# Designing a minibinder against an HPr family phosphocarrier protein

The target is an HPr family phosphocarrier protein from Haloferacales.

Target sequence: MERVVTVVPEDGLHARPAAKFVETAGEYEARVTVEPVDESRPAVAADSMLAVTGLGIKGGNSVKLVADGDDAEAVLDALEAVLTETVDESQ

Starting binder: SKFTAKQRAAIGKLYDAAKKAREKGELKPDPNAKTLKDYEKQAKDFMKTHVGIGDKEAAALGFLKNPKFTDALLNIFFDILNGNVLPYSFYVNQ

Folding the sequences together gives this model.
Amino acid sequence: MERVVTVVPEDGLHARPAAKFVETAGEYEARVTVEPVDESRPAVAADSMLAVTGLGIKGGNSVKLVADGDDAEAVLDALEAVLTETVDESQ
Amino acid sequence: SKFTAKQRAAIGKLYDAAKKAREKGELKPDPNAKTLKDYEKQAKDFMKTHVGIGDKEAAALGFLKNPKFTDALLNIFFDILNGNVLPYSFYVNQ
Repeated sequence: MERVVTVVPEDGLHARPAAKFVETAGEYEARVTVEPVDESRPAVAADSMLAVTGLGIKGGNSVKLVADGDDAEAVLDALEAVLTETVDESQ
Repeated sequence: SKFTAKQRAAIGKLYDAAKKAREKGELKPDPNAKTLKDYEKQAKDFMKTHVGIGDKEAAALGFLKNPKFTDALLNIFFDILNGNVLPYSFYVNQ
């Protein structure tokens, strides 16, 4: 199952935002990969901090998520929410 | 631009030490490290062994207590491990 998401947070997938993305991916059973849509880097495991931060993804960039497993739709929904999160609460 | 002189010196020492270690093959991606906490520990251990900054000194500088300082050190560490290191000035001018 595939999904293309445009990353909203301007800092993109750096240290702490990448940690939230990686932790979320690890909460599900499906195997997930992430890659930039512009094909500048190969797809990497979504549960690896080093690999995810290595993509150099910034706000406004688009990524392709590929999930394989019984909970593939659920993990893609959760990861899309992380990547498009706008902070409406200060907590 | 919000770092103290001591914090900037520590950033520079880590930058230089990690670049040299990477070039010599002494700093490599750890296949068992996965989470941010794993890399925080690796960075702490590296600072102790290669920079001479022990756990108490690192904490006094703000590592794992000051988010901006922590992010600066970790981003250098990630970028060097990924082979994507930028000029030093980039990491201290946030």

None of these binders has been made or tested; all structures and binding effects are predictions.

1. The starting binder is the first template, and it receives P29A/Y39F/L81E. All three original residues rest against the target's Leu50, and Tyr39 also meets its Met49. The mutant is a poorer predicted binder and is set aside. It has no reliable pose, though a charge beside a nonpolar leucine is a plausible problem.

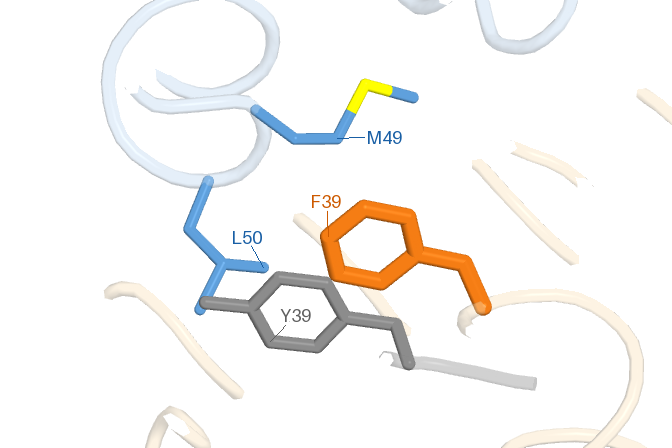
Y39F near target Met49 and Leu50, with the old side chain gray, the new one orange and target residues blue. These views use one predicted model apiece and draw its polar contacts as dashes; the description keeps to bonds found in a majority of the models.

2. In H50K/F78L/Y91P, only Phe78 starts with a steady contact, against target Met49. The combination is predicted to be neutral, and the template stays. Leu78 grazes target Met49, Leu50 and Thr53, while binder Asn75 gains a hydrogen bond to the backbone of target Ala15, perhaps offsetting the looser packing.

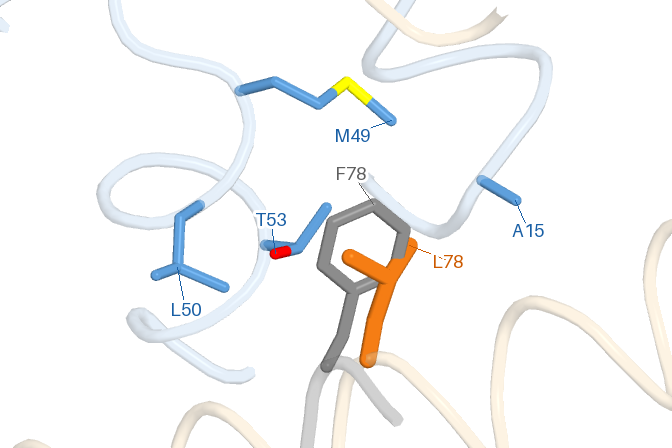
F78L with target Ala15, Met49, Leu50 and Thr53.

3. D71R/L81V replaces Asp71, which forms a salt bridge with target Arg16, and Leu81, which leans on target Leu50. Predicted binding is weaker, so neither is kept. No dependable pose emerges, but two arginines would likely repel, and the shorter valine may fall short of its partner.

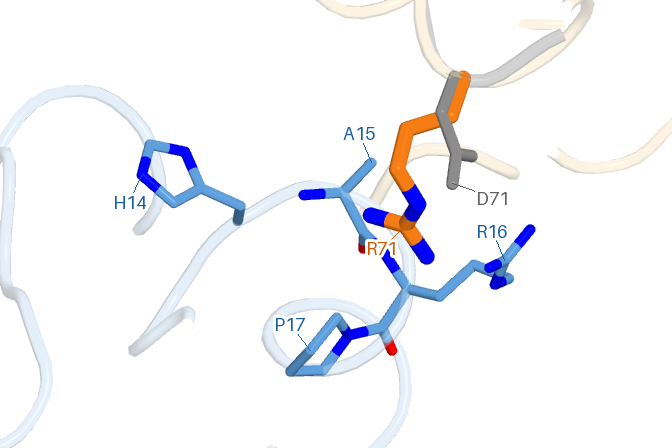
D71R laid onto the template's pose, near target His14, Ala15, Arg16 and Pro17.

4. N75D alters a residue in the binder's fourth helix that only brushes target Ala15. It is predicted to improve binding and joins the template. Asp75 hydrogen-bonds to that alanine's backbone, probably because a charged carboxylate accepts a bond from a backbone NH more strongly than a neutral amide does.

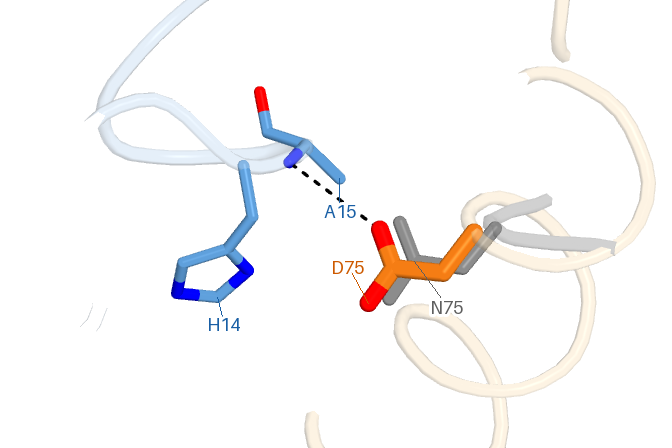
N75D beside target His14 and Ala15.

5. Y39E/D75H/F78Y changes Asp75, with its backbone bond, and two aromatic residues: Tyr39 on target Met49 and Leu50, and Phe78 on target Met49 and Thr53. This is a far poorer predicted binder, and it is dropped. Without a credible pose, one can only suspect lost hydrogen bonding and too much polarity against a greasy patch.

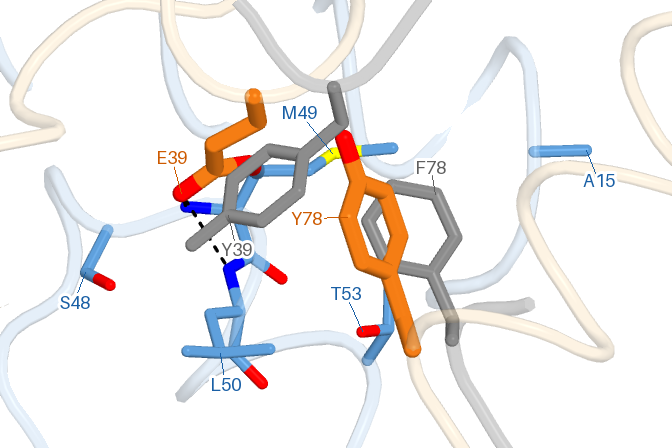
F78Y and Y39E with target Ala15, Ser48, Met49, Leu50 and Thr53.

6. D75F/N84E replaces Asp75, bonded to target Ala15, and the loop residue Asn84, which hydrogen-bonds to the target's Arg41 and Gly54 backbone. The pair is predicted to be very harmful and is discarded. The pose is uncertain, but phenylalanine's side chain cannot reproduce the aspartate's hydrogen bond, which may be part of the cost.

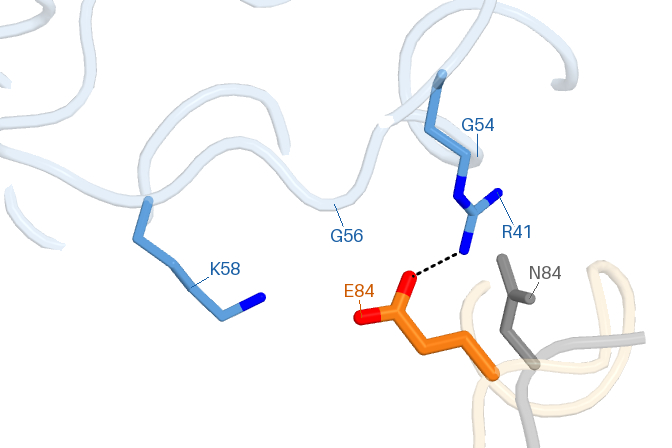
N84E among target Arg41, Gly54, Gly56 and Lys58.

7. P67K/T70E/F78L runs along the fourth helix, where Pro67 touches target Arg16, Thr70 has no steady partner, and Phe78 meets target Met49 and Thr53. Predicted binding is stronger, making this the template. Glu70 forms a salt bridge with target Arg16, Leu78 settles on target Leu50, and Lys67 makes only glancing contacts. The added charge pair may outweigh the loss of binder Leu36's contact with target Met49 and binder Asn84's with target Arg41, though no substitution is isolated.

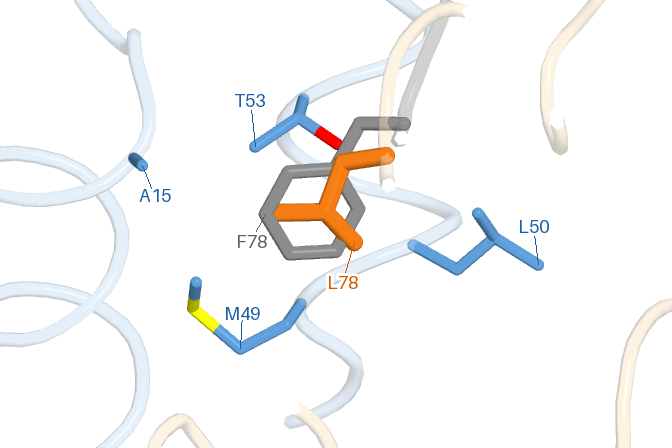
F78L facing target Ala15, Met49, Leu50 and Thr53.

8. Next comes K34Y/L74R/N82D. Lys34 has a salt bridge to target Asp47 and a backbone-to-backbone bond with target Met49, while Leu74 grazes target Ala15. Asn82 nestles against the target's Leu50 and Gly54, hydrogen-bonding to its Thr53 and Leu50 backbone. The set is predicted to impair binding severely and is rejected. No clear pose results; disrupted polar contacts at two sites could be responsible.

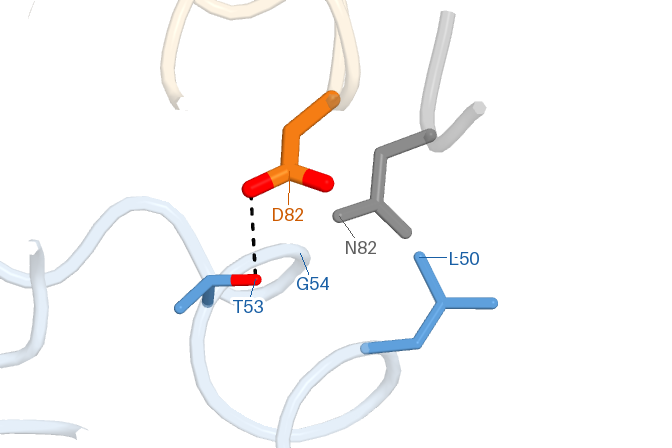
N82D with target Leu50, Thr53 and Gly54.

9. N82A alone removes the amide that bonds to target Leu50 and Thr53. The substitution is predicted to be deleterious, so Asn82 stays. Ala82 still touches target Leu50 but makes neither hydrogen bond, and binder Lys34 loses its links to target Asp47 and Met49. The asparagine may therefore help position the wider interface.

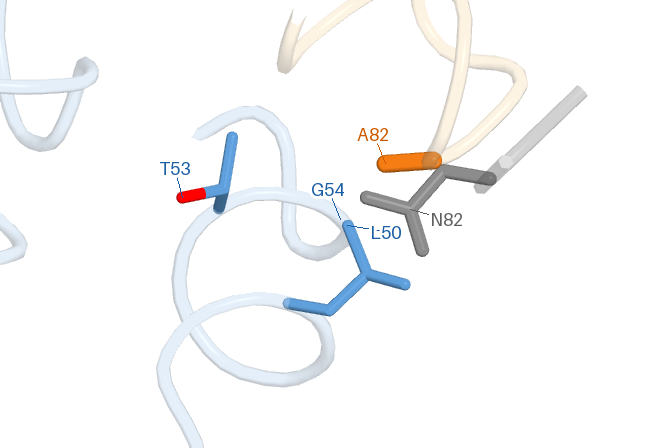
N82A beside target Leu50, Thr53 and Gly54.

10. T35I/E70H/N82Y changes the same asparagine along with Thr35, which skims target Met49, and Glu70, paired with target Arg16. Predicted binding is much weaker, and the template stands. The mutant cannot be placed reliably, but tyrosine may be too bulky here, and mostly uncharged histidine is unlikely to preserve the salt bridge.

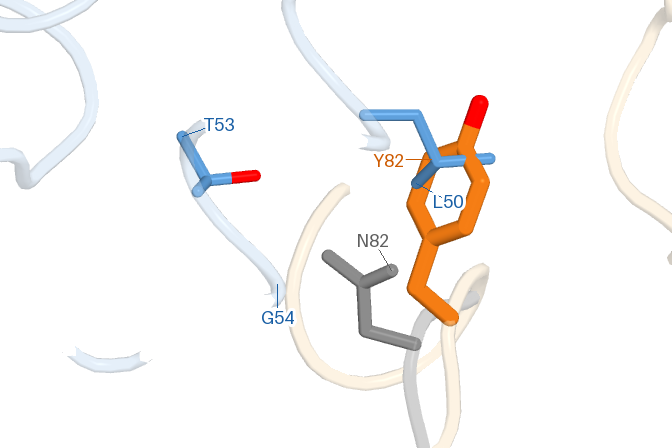
N82Y laid onto the template's pose, with target Leu50, Thr53 and Gly54.

11. N84Q lengthens a side chain that now only brushes target Arg41 and Gly54. It is predicted to be harmless, with no gain, and is not adopted. Gln84 lies against that glycine and bonds to its backbone, and binder Lys67 meets target Gln91. Extra contacts evidently need not strengthen predicted binding.

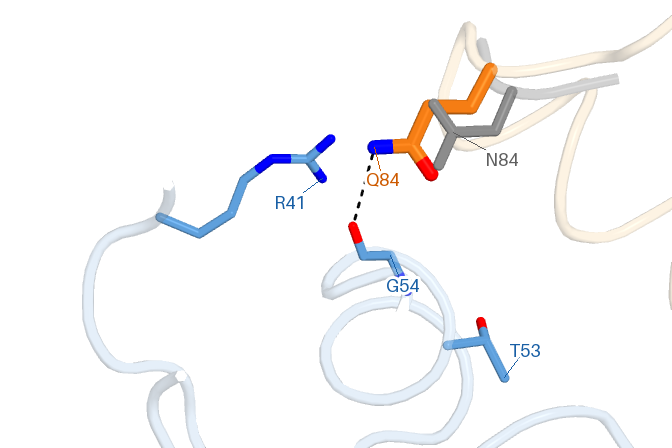
N84Q near target Arg41, Thr53 and Gly54.

12. T35V swaps a hydroxyl for a methyl in a loop residue at the edge of target Met49. The result is a poorer predicted binder, so Thr35 remains. Val35 makes the same faint contact, and binder Leu36 regains target Met49, which leaves the decline unexplained. Possibly the hydroxyl stabilizes the start of the binder's second helix.

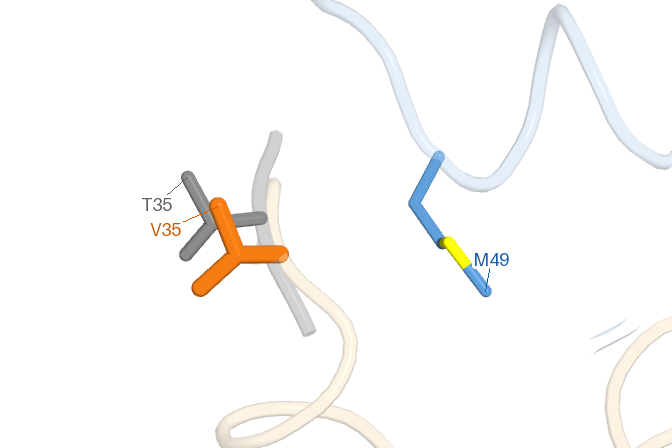
T35V next to target Met49.

13. A43L/N84Q combines a change at Ala43, a second-helix residue without steady target contact, with another at Asn84, still loosely near target Arg41 and Gly54. The pair is predicted to be beneficial and is carried forward. Gln84 again bonds to the glycine's backbone, while binder Lys34, Leu36 and Leu78 gain packing against target Asp47, Met49 and Ala15, respectively. Since N84Q alone is neutral, Leu43 appears to matter, perhaps by adjusting the binder's internal packing.

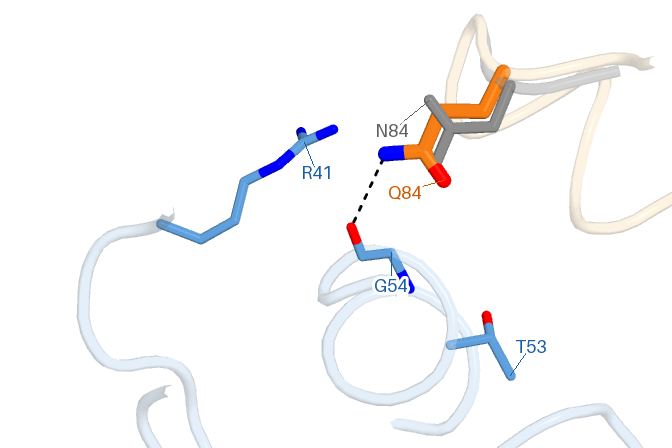
N84Q with target Arg41, Thr53 and Gly54.

14. K34D reverses the charge of the loop lysine that pairs with target Asp47 and shares a backbone bond with target Met49. It is predicted to be highly deleterious and is not kept. Asp34 makes only slight contact with target Val22, Asp47 and Met49. Repulsion between the aspartates probably displaces the loop, costing the backbone bond too.

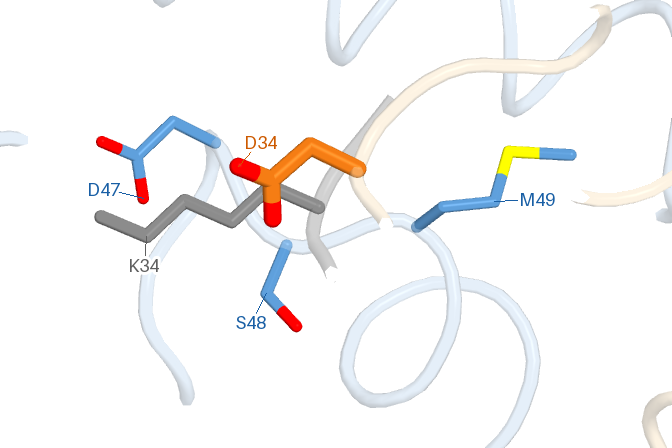
K34D beside target Asp47, Ser48 and Met49.

15. A33V/N66D/V85P alters three loop residues, none in steady contact with the target. The mutant is a better predicted binder and becomes the template. The new residues also lack steady contacts; binder Lys34 gains packing against target Ser48, and binder Gln84 loses its packing against target Gly54. These shifts explain little, although valine and proline might stiffen the loops.

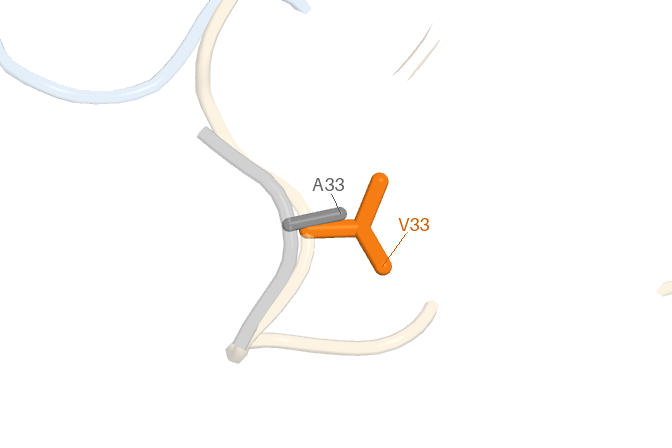
A33V, with no target residue close enough to draw.

16. K34N/D75N neutralizes Lys34, which engages target Asp47, Ser48 and Met49, and Asp75, now hydrogen-bonded to the target's His14 and Ala15 backbone. This is predicted to impair binding, and both charges stay. Asn34 bonds to the backbone of target Asp47 and Met49 but offers no salt bridge, Asn75 merely rests on target His14, and binder Leu78 leaves target Leu50. Either lost charge could contribute.

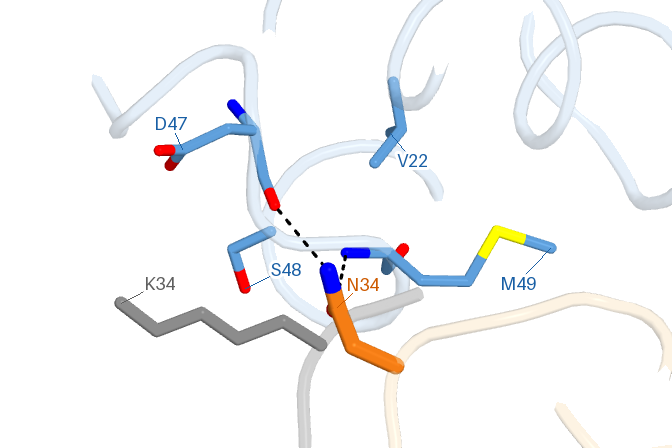
K34N with target Val22, Asp47, Ser48 and Met49.

17. L81F puts an aromatic ring where Leu81 meets target Leu50. Predicted binding is weaker, so leucine is retained. Phe81 touches the same residue, and the contacts reveal no cause; a large, flat ring may simply fit less well.

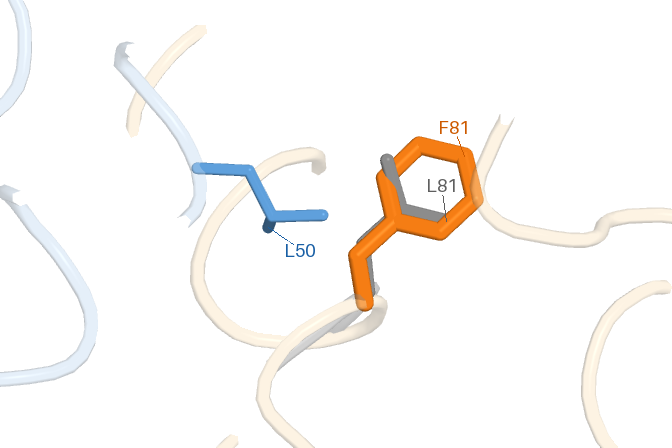
L81F against target Leu50.

18. I11L/D75N changes Ile11, a first-helix residue with no steady target contact, and Asp75, bonded to target His14 and Ala15. The mutant is a much poorer predicted binder and is dropped. Leu11 gains no steady contact, Asn75 loses both hydrogen bonds, and binder Asn82 slips off target Gly54. This fits a preference for aspartate at position 75, though I11L may add to the damage.

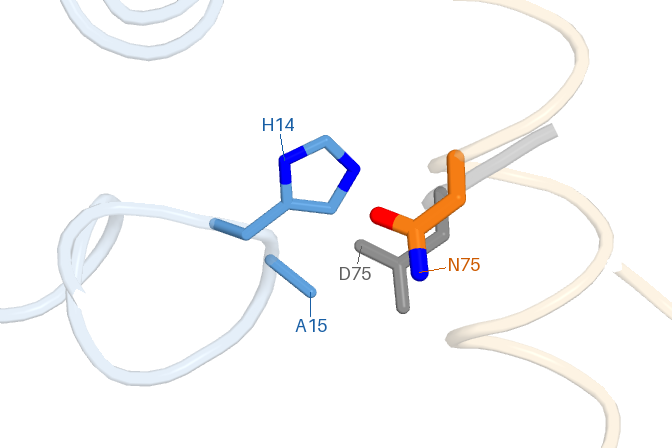
D75N near target His14 and Ala15.

The best design is mutant 15, a far better predicted binder than the start, with a confidently modelled interface. It carries A33V/A43L/N66D/P67K/T70E/N75D/F78L/N84Q/V85P.

Final sequence: SKFTAKQRAAIGKLYDAAKKAREKGELKPDPNVKTLKDYEKQLKDFMKTHVGIGDKEAAALGFLKDKKFEDALLDIFLDILNGQPLPYSFYVNQ

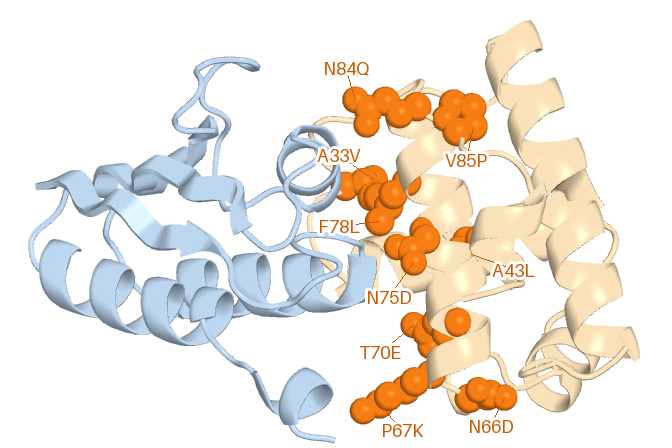
The final complex, with the target pale blue, the binder pale orange and side chains that differ from the start as orange spheres.

The predictions favor a binder that covers the target's Met49 and Leu50 with largely nonpolar side chains: Pro29, Tyr39, Leu78 and Leu81, with Leu36 nearby on target Ala19. Around that patch they favor complementary charges, with binder Lys34 facing target Asp47 and binder Asp71 facing target Arg16. Binder Lys67 also lies against that arginine, whereas Glu70's salt bridge is absent from the final interface. Hydrogen bonds complete the fit: an aspartate at binder position 75 for the target's His14 and Ala15 backbone, an asparagine at 82 for its Thr53 and Leu50 backbone, and an amide at 84 for its Gly54 backbone.

Single substitutions in the binder argue against aspartate at 34, valine at 35, phenylalanine at 81 and alanine at 82. Combined ones suggest, less firmly, keeping the acids at 71 and 75 and avoiding new charges against the nonpolar patch. Positions without direct target contact also deserve attention, since changes there can strengthen predicted binding.